Researcher: How does an antibody grip a surface where oily side chains lie among both positive and negative charges? It has to cover the former without leaving the latter short of partners. The target is the ribonuclease P protein component from Treponemataceae.

Target sequence: MERSCLPKEERLCGAARIRDMFKKGHRYSCDGAKLFVLPNKLPYNRFVCTFKRHYGSAVQRNKARRLSKEVYRQMKSQLAVGADILLLVFPGSDTFSIRARQLYCLFKKADMFSIQSQQYETQLSEKD

Starting antibody Fv: VH: EVTLKESGPALVKPTQTLTLTCTFSGFSLDEDRKIMGWIRQPPGKALEWLANIDWNDGKAYNPSLKNRLTISKDTSKNQVVLTMTNMDPVDTATYYCARVGFSDNDVWGQGTMVTVSS VL: DIQMTQSPSSLSASVGDRVTITCLASEDVIAGLAWYQQKPGKAPKLLIYAAFELFSGVPSRFSGSGSGTDYTLTISSLQPEDFATYYCQQDYRRPWTFGGGTKVEIK

Predicted starting complex, target first:
């Protein structure tokens, strides 16, 4: 129903899996955020945004969650598939530009950017 | 210790095909999930990205040079190869191999000068 | 393609000066911007990635700022080893593109 959210299958959920992300996930840090990544066995990635304790009110968390999903949505076509992704956000300024810097930095550190989807799109367009 | 070294001809005649090889050590392109690239720089001019190849054999090319470039890898030899057809004097440049990334991942070779002239 | 316009094309500065270099992208690059330093005869060295993150081993006098289309590299107190040419590069969308460079000279 909500068109501003990720497709349902691309949402990382489940208490057990989220616990696994924190315990077993590969960890990457930047100013104001952390990223946890684990392989999955799916032809797509799953994403969740969560918060450091004392992040703020429920309203602030919901705003931050929506913002993080939107930034992720704009980047997801550039990412390799097959990963579960957890973004942990710390208290601080919560703007599109700051989240974009954080996610870009974290995905680069995690070596998650892929060129296959971009290459296929370019080749198809040029051969049309 | 990560090292990248470009090898290939220093002089190429117009219309010939240039083949450059990047031999690297200290990491595995596939197992370490790295992205490699080629960048060139004409004398006194800005850098120009040419191509990428990643661990999953994903490839991307600069569209201004489309149909002239081919990038491939040989993971058993720790090599990435760039082929550029129909060379012209304007293609005279230093050609760099690079492992693209952040933190300790961004590593460049020393570059190799390729001159295109009759 | 995303065009990167760098200014100034050159500048003269003294050791200890604060130096700023500007990079304008023709489209929003969403923090996908890097800064490189290049000395004559050498390969470029990454200084800043993701618009503001220092690459490993880069001195803290280097900093990046900006957002959207407007980005700045700042050297807070210029040192003798900082006389070089600086390039910005967007890596948000292929083809990855570089600025025209800014030559920082001793004066």
């Amino acid at each position: 129903m909500e068109r501003s959210c990720l497709p349902k299958e691309e949402r990382l959920c489940g208490a057990a899996r989220i616990r696994d992300m924190f315990k077993k996930g590969h960890r990457y840090s930047c100013d104001g955020a952390k990223l946890f990544v684990l392989p999955n066995k799916l032809p797509y990635n799953r994403f969740v945004c969560t918060f450091k304790r004392h992040y703020g009110s429920a309203v602030q968390r919901n705003k931050a969650r929506r913002l993080s999903k939107e930034v992720y949505r704009q980047m997801k076509s550039q990412l390799a598939v097959g990963a579960d992704i957890l973004l942990l956000v710390f208290p601080g300024s919560d703007t599109f530009s700051i989240r974009a810097r954080q996610l870009y930095c974290l995905f680069k550190k995690a070596d998650m950017f892929s060129i296959q989807s971009q290459q296929y799109e370019t080749q198809l367009s040029e051969k049309d | 210790e990560v090292t990248l070294k470009e090898s290939g001809p220093a002089l190429v005649k117009p219309t010939q095909t240039l083949t450059l090889t990047c031999t690297f050590s200290g990491f595995s392109l596939d197992e370490d999930r790295k992205i490699m690239g080629w960048i060139r720089q004409p004398p006194g001019k800005a850098l120009e990205w040419l191509a990428n190849i990643d661990w999953n054999d994903g490839k991307a090319y600069n569209p201004s040079l489309k149909n002239r470039l081919t990038i491939s890898k040989d993971t058993s030899k720790n090599q990435v190869v760039l082929t550029m057809t129909n060379m012209d004097p304007v293609d005279t440049a230093t050609y760099y191999c690079a492992r693209v990334g952040f933190s300790d991942n961004d590593v460049w070779g020393q570059g190799t000068m390729v001159t295109v002239s009759s | 393609d995303i065009q990167m316009t760098q200014s100034p094309s050159s500048l003269s500065a003294s050791v200890g000066d604060r130096v700023t270099i500007t990079c304008l992208a023709s489209e929003d690059v969403i923090a996908g911007l890097a800064w490189y330093q290049q000395k004559p005869g050498k390969a470029p060295k990454l200084l800043i990635y993701a618009a503001f993150e220092l690459f490993s081993g880069v001195p803290s006098r280097f900093s990046g700022s900006g957002s959207g289309t407007d980005y700045t590299l700042t050297i807070s107190s210029l040192q003798p080893e900082d006389f070089a040419t600086y390039y910005c590069q967007q890596d948000y969308r292929r083809p990855w593109t570089f600025g025209g460079g800014t030559k920082v000279e001793i004066k």

Modeller: The structures here are computed, so every effect on binding is a prediction rather than a measurement. HC and LC mark the antibody's heavy and light chains, each numbered sequentially.

Researcher: What does HC D54L do?

Modeller: It is predicted to destabilize the complex greatly. In CDR-H2, the aspartate rests against target I115 and hydrogen-bonds to its backbone and to target S114. Leucine's side chain cannot make those bonds, which may be why this candidate has no reliable binding geometry.

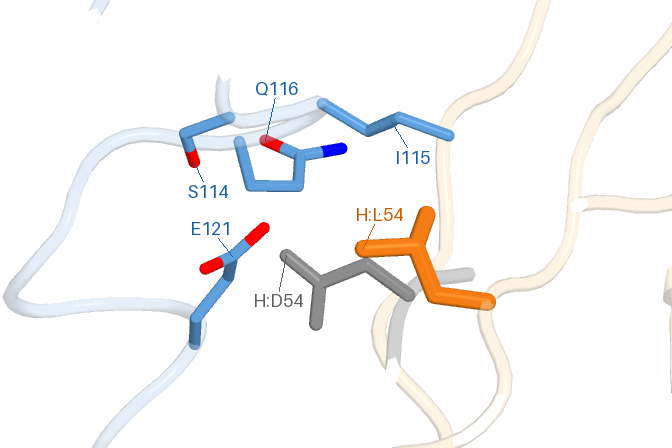
HC D54L, with the old side chain gray, the new one orange, and target S114, I115, Q116 and E121 blue. The close-ups each come from a single predicted structure, whose polar contacts are dashed; the text counts only contacts that most of the models share.

Researcher: And HC K34R/I53V/G58L with LC Y92N?

Modeller: Predicted binding is sharply reduced. HC K34 in CDR-H1 forms a salt bridge with target D111, while the other three original residues only graze the target. Arginine keeps the charge but changes its reach. With four edits and an uncertain placement, none can be singled out.

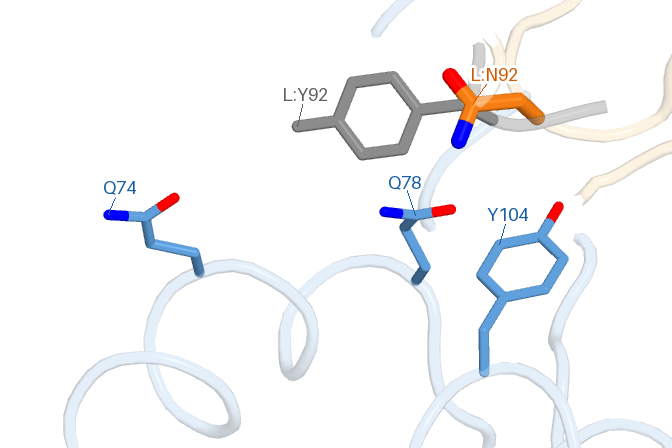
LC Y92N beside target Q74, Q78 and Y104.

Researcher: What about LC R93S alone?

Modeller: It underperforms in silico. This CDR-L3 arginine has no consistent target contact, and the serine candidate cannot be placed reliably, so the contacts do not explain the loss.

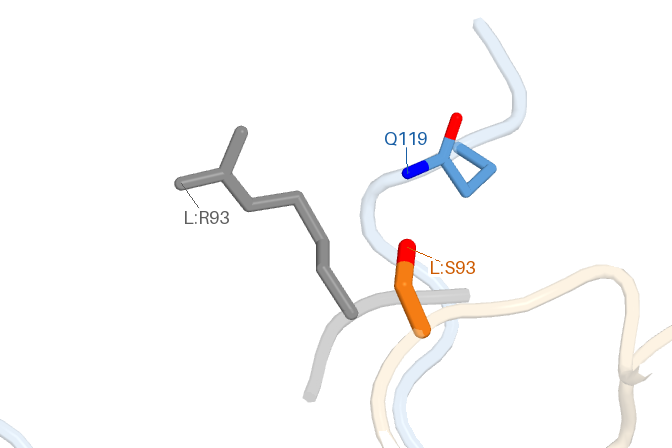
LC R93S with target Q119.

Researcher: How does LC A31L fare?

Modeller: It is predicted to impair binding severely. The CDR-L1 alanine lies against target R101, on a helix. No dependable arrangement emerges with leucine, possibly because there is room for a methyl group and little more.

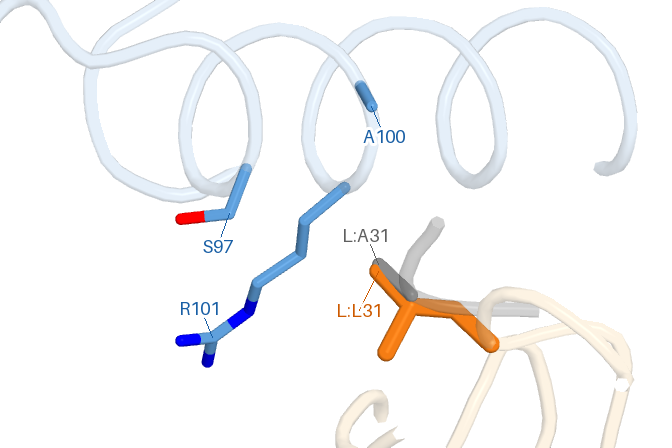
LC A31L near target S97, A100 and R101.

Researcher: What happens with HC R33S/D57Q and LC Y49W/F52E?

Modeller: The modelled interface deteriorates badly. LC F52 in CDR-L2 leans on target R101, whereas the other three original residues make marginal contact. Glutamate might seem a natural partner for arginine, but there is no trustworthy structure to show a pairing or assign blame. The starting design remains the current lead.

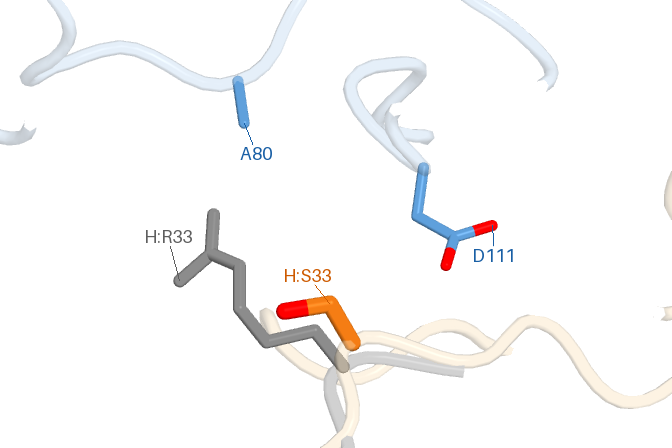
HC R33S, overlaid on the earlier design's pose, with target A80 and D111.

Researcher: And LC R94Y?

Modeller: Predicted binding is greatly improved, and this becomes the current lead. The CDR-L3 arginine contacts target I115 and hydrogen-bonds to target Q118. Tyrosine gives up the bond and keeps the contact. An uncharged ring plausibly suits that hydrophobic isoleucine better than a flexible, charged side chain does.

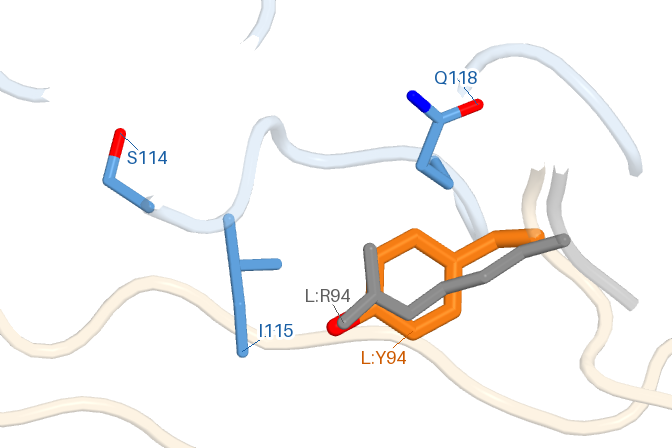
LC R94Y beside target S114, I115 and Q118.

Researcher: From there, what about HC N52R with LC E53M/Y92F/Y94H?

Modeller: That is predicted to destabilize the complex strongly. In the current lead, LC E53 touches target C105 and forms a salt bridge with target K109, which methionine cannot do. The candidate also replaces the tyrosine against target I115 and two lightly engaged residues. Its own contacts are too uncertain to separate these effects.

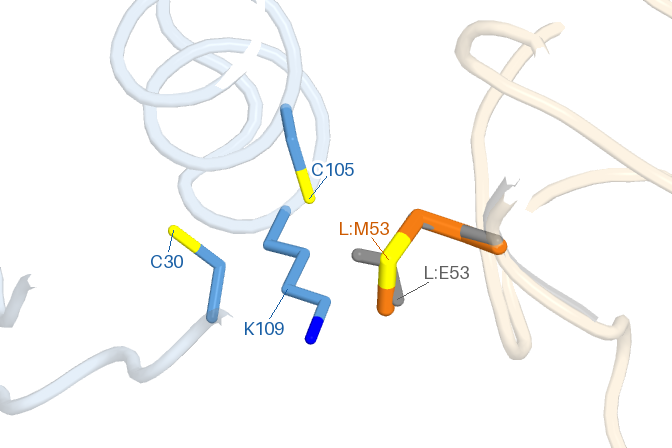
LC E53M, superimposed on the earlier design's pose, with target C30, C105 and K109.

Researcher: And LC A50M/Y94L?

Modeller: It underperforms by a wide margin in silico. LC A50 in CDR-L2 sits against target C105, and LC Y94 against target I115. Methionine may crowd the helix, or leucine may replace the ring poorly, but no convincing bound structure is available to decide.

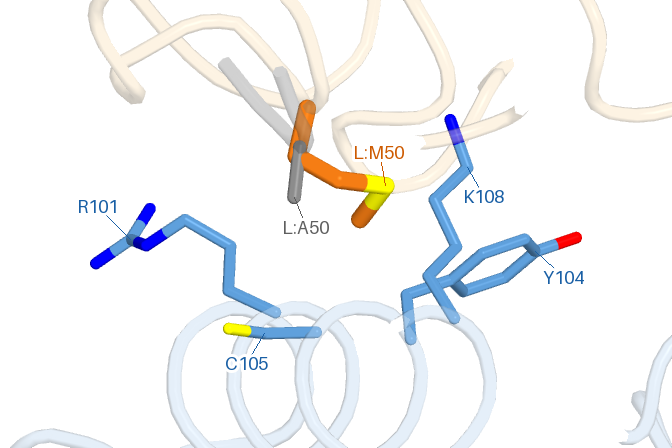
LC A50M among target R101, Y104, C105 and K108.

Researcher: What does HC K59L change?

Modeller: Predicted binding is essentially unchanged, so the current lead keeps its lysine. That CDR-H2 residue only skims target I115 and S117, and leucine likewise skims I115. Neither side chain seems to contribute much.

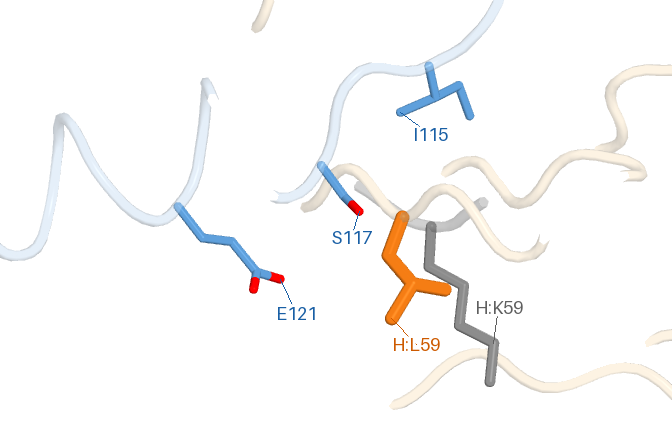
HC K59L with target I115, S117 and E121.

Researcher: How about HC F102K with LC Y92W?

Modeller: The modelled interface improves, and both edits enter the current lead. In CDR-L3, tyrosine only brushes target Q78 and Y104, whereas tryptophan settles against target M75 and Y104 and makes a backbone hydrogen bond with Q78. LC D91 also gains packing against target Y104. Meanwhile, HC position 102 in CDR-H3 loosens its contact with target K108, and LC I30 loses target A100. The larger ring is a plausible source of the gain, though neither edit appears alone.

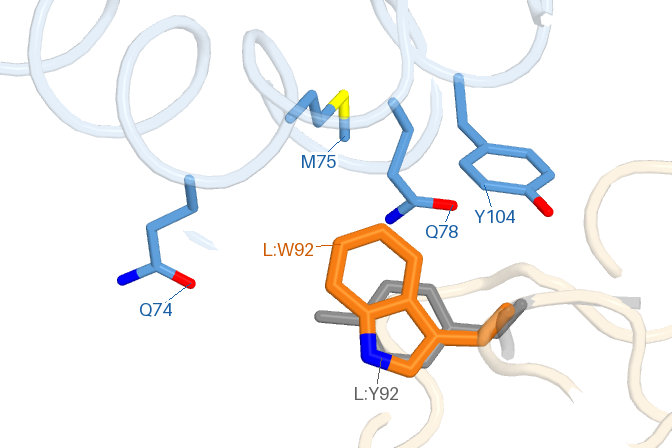
LC Y92W beside target Q74, M75, Q78 and Y104.

Researcher: And HC E31A/G101S with LC V29I/F52A?

Modeller: This candidate outperforms the current lead in silico, and all four edits carry forward. HC G101 in CDR-H3 hardly reaches target K108, but serine hydrogen-bonds to target D111. That bond may outweigh the thinner contact of LC A52 with target R101 and the loss of the salt bridge from LC E53 to target K109. HC position 31 and LC position 29 have no lasting target contact before or after. The credit belongs to the set.

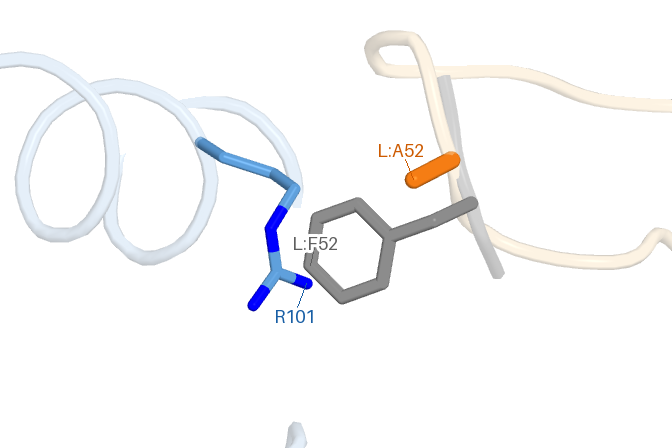
LC F52A next to target R101.

Researcher: What comes of LC G32F/P95W?

Modeller: Predicted binding is heavily reduced. The CDR-L1 glycine just grazes target Y104, while phenylalanine meets target M75, Y104 and F113. LC position 95 has no steady contact either way. However, the antibody shifts. HC K102 trades target K108 for Q78 and F113, and LC I30 picks up target M75, but LC A50 leaves target C105 and LC D91 loses its backbone hydrogen bond with target Y104. The added bulk seems to create contacts at the expense of a better overall fit.

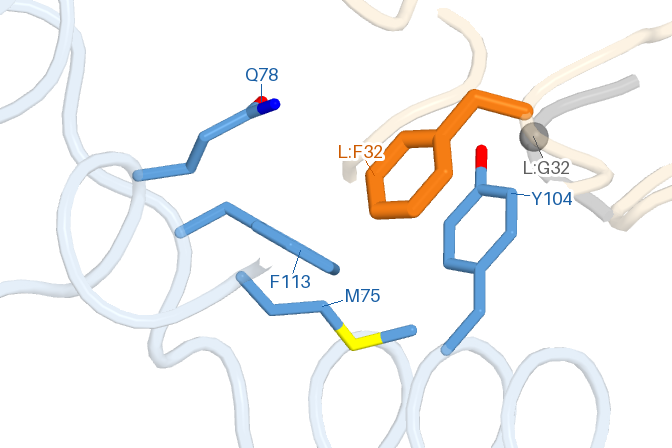
LC G32F among target M75, Q78, Y104 and F113.

Researcher: What about HC N52S with LC A50G?

Modeller: The pair is predicted to impair binding. HC position 52 stays in faint contact with target I115. LC A50 fits against target Y104 and C105, whereas glycine merely brushes R101 and Y104. LC D91 also loses packing against target Y104, although LC W92 gains some against target Q78. Together with the methionine candidate, this suggests alanine's size suits the spot, but both comparisons include a second edit.

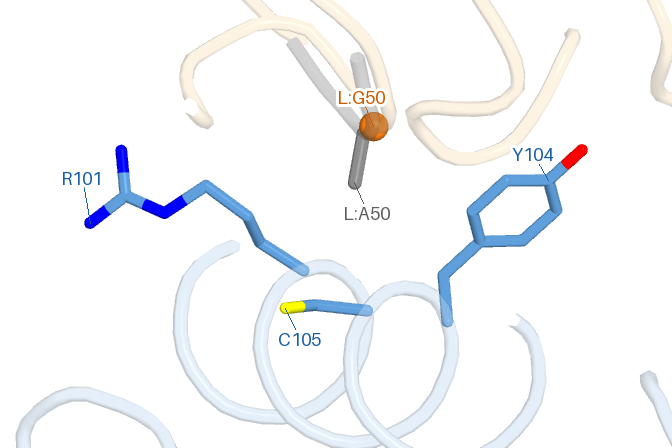
LC A50G near target R101, Y104 and C105.

Researcher: And HC I35N/N105D?

Modeller: It is predicted to destabilize the complex. HC N105 in CDR-H3 lightly touches target D111, so aspartate puts two negative charges close together. Repulsion is a likely cause, although HC I35N also gives up a slight contact with target F113 while keeping one with I115.

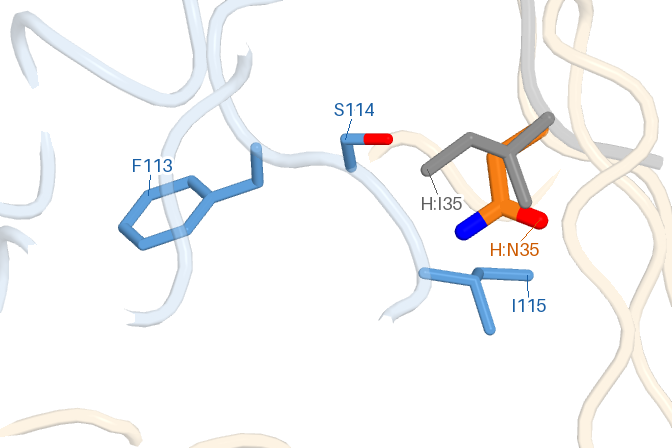
HC I35N with target F113, S114 and I115.

Researcher: How does HC K34V/N52R/K102D with LC G32K compare?

Modeller: The modelled interface deteriorates drastically. Valine cannot keep the salt bridge from HC K34 to target D111, and the HC K102 side chain, which now rests against target K108, is replaced. The other two edits put long, positive side chains where there is only light contact with target I115 and Y104. Any of these could matter, since the candidate's placement is unresolved.

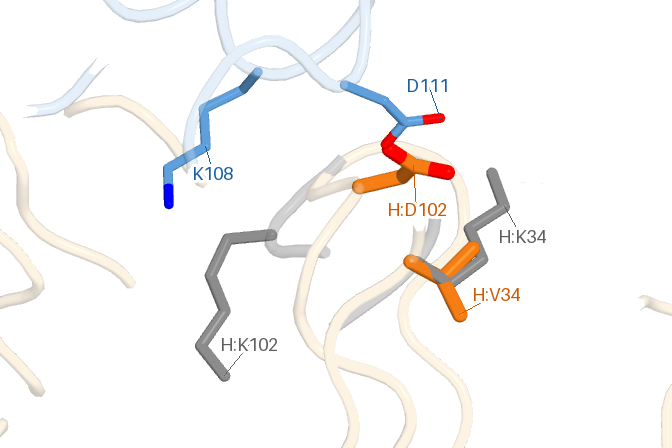
HC K34V/K102D, laid onto the earlier design's pose, with target K108 and D111.

Researcher: Which design is best overall?

Modeller: The one carrying HC E31A/G101S/F102K and LC V29I/F52A/Y92W/R94Y. Its predicted binding is much improved over the start, and its interface is modelled with confidence.

Final sequences: VH: EVTLKESGPALVKPTQTLTLTCTFSGFSLDADRKIMGWIRQPPGKALEWLANIDWNDGKAYNPSLKNRLTISKDTSKNQVVLTMTNMDPVDTATYYCARVSKSDNDVWGQGTMVTVSS VL: DIQMTQSPSSLSASVGDRVTITCLASEDIIAGLAWYQQKPGKAPKLLIYAAAELFSGVPSRFSGSGSGTDYTLTISSLQPEDFATYYCQQDWRYPWTFGGGTKVEIK

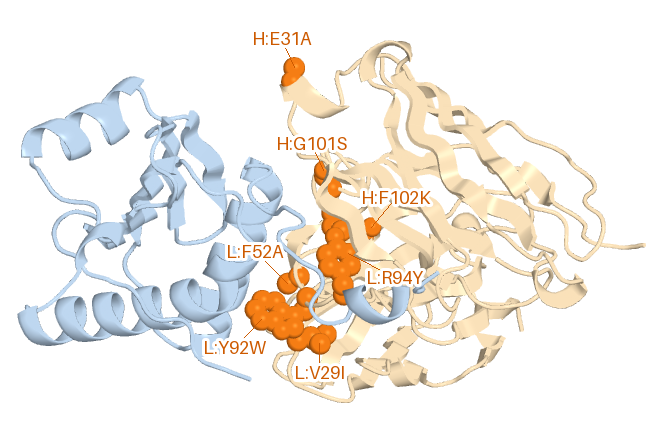
The whole final complex, with the target pale blue, the binder pale orange, and side chains that differ from the start as orange spheres.

Researcher: So what does this target want from a binder?

Modeller: The predictions favor aromatic rings at its hydrophobic patches: LC Y94 on target I115, and LC W92 across target Q74, M75 and Y104. HC W55 and LC I30 add nonpolar contact with target A80 and F96, respectively. Along the helix bearing target R101, Y104 and C105, they favor small side chains, as in LC A31 and A50.

They also favor matched polar partners. Target D111 takes a positive charge from HC K34 and a hydrogen bond from HC S101. HC D54 bonds to the backbone of target I115, and LC D91 engages both target Y104 and K108.

They disfavor leucine in place of HC D54 or LC A31, and serine in place of LC R93, despite that arginine's lack of steady contact. Less certainly, because the edits come in groups, they argue against a negative charge beside target D111 and against bulk at LC positions 32 and 50.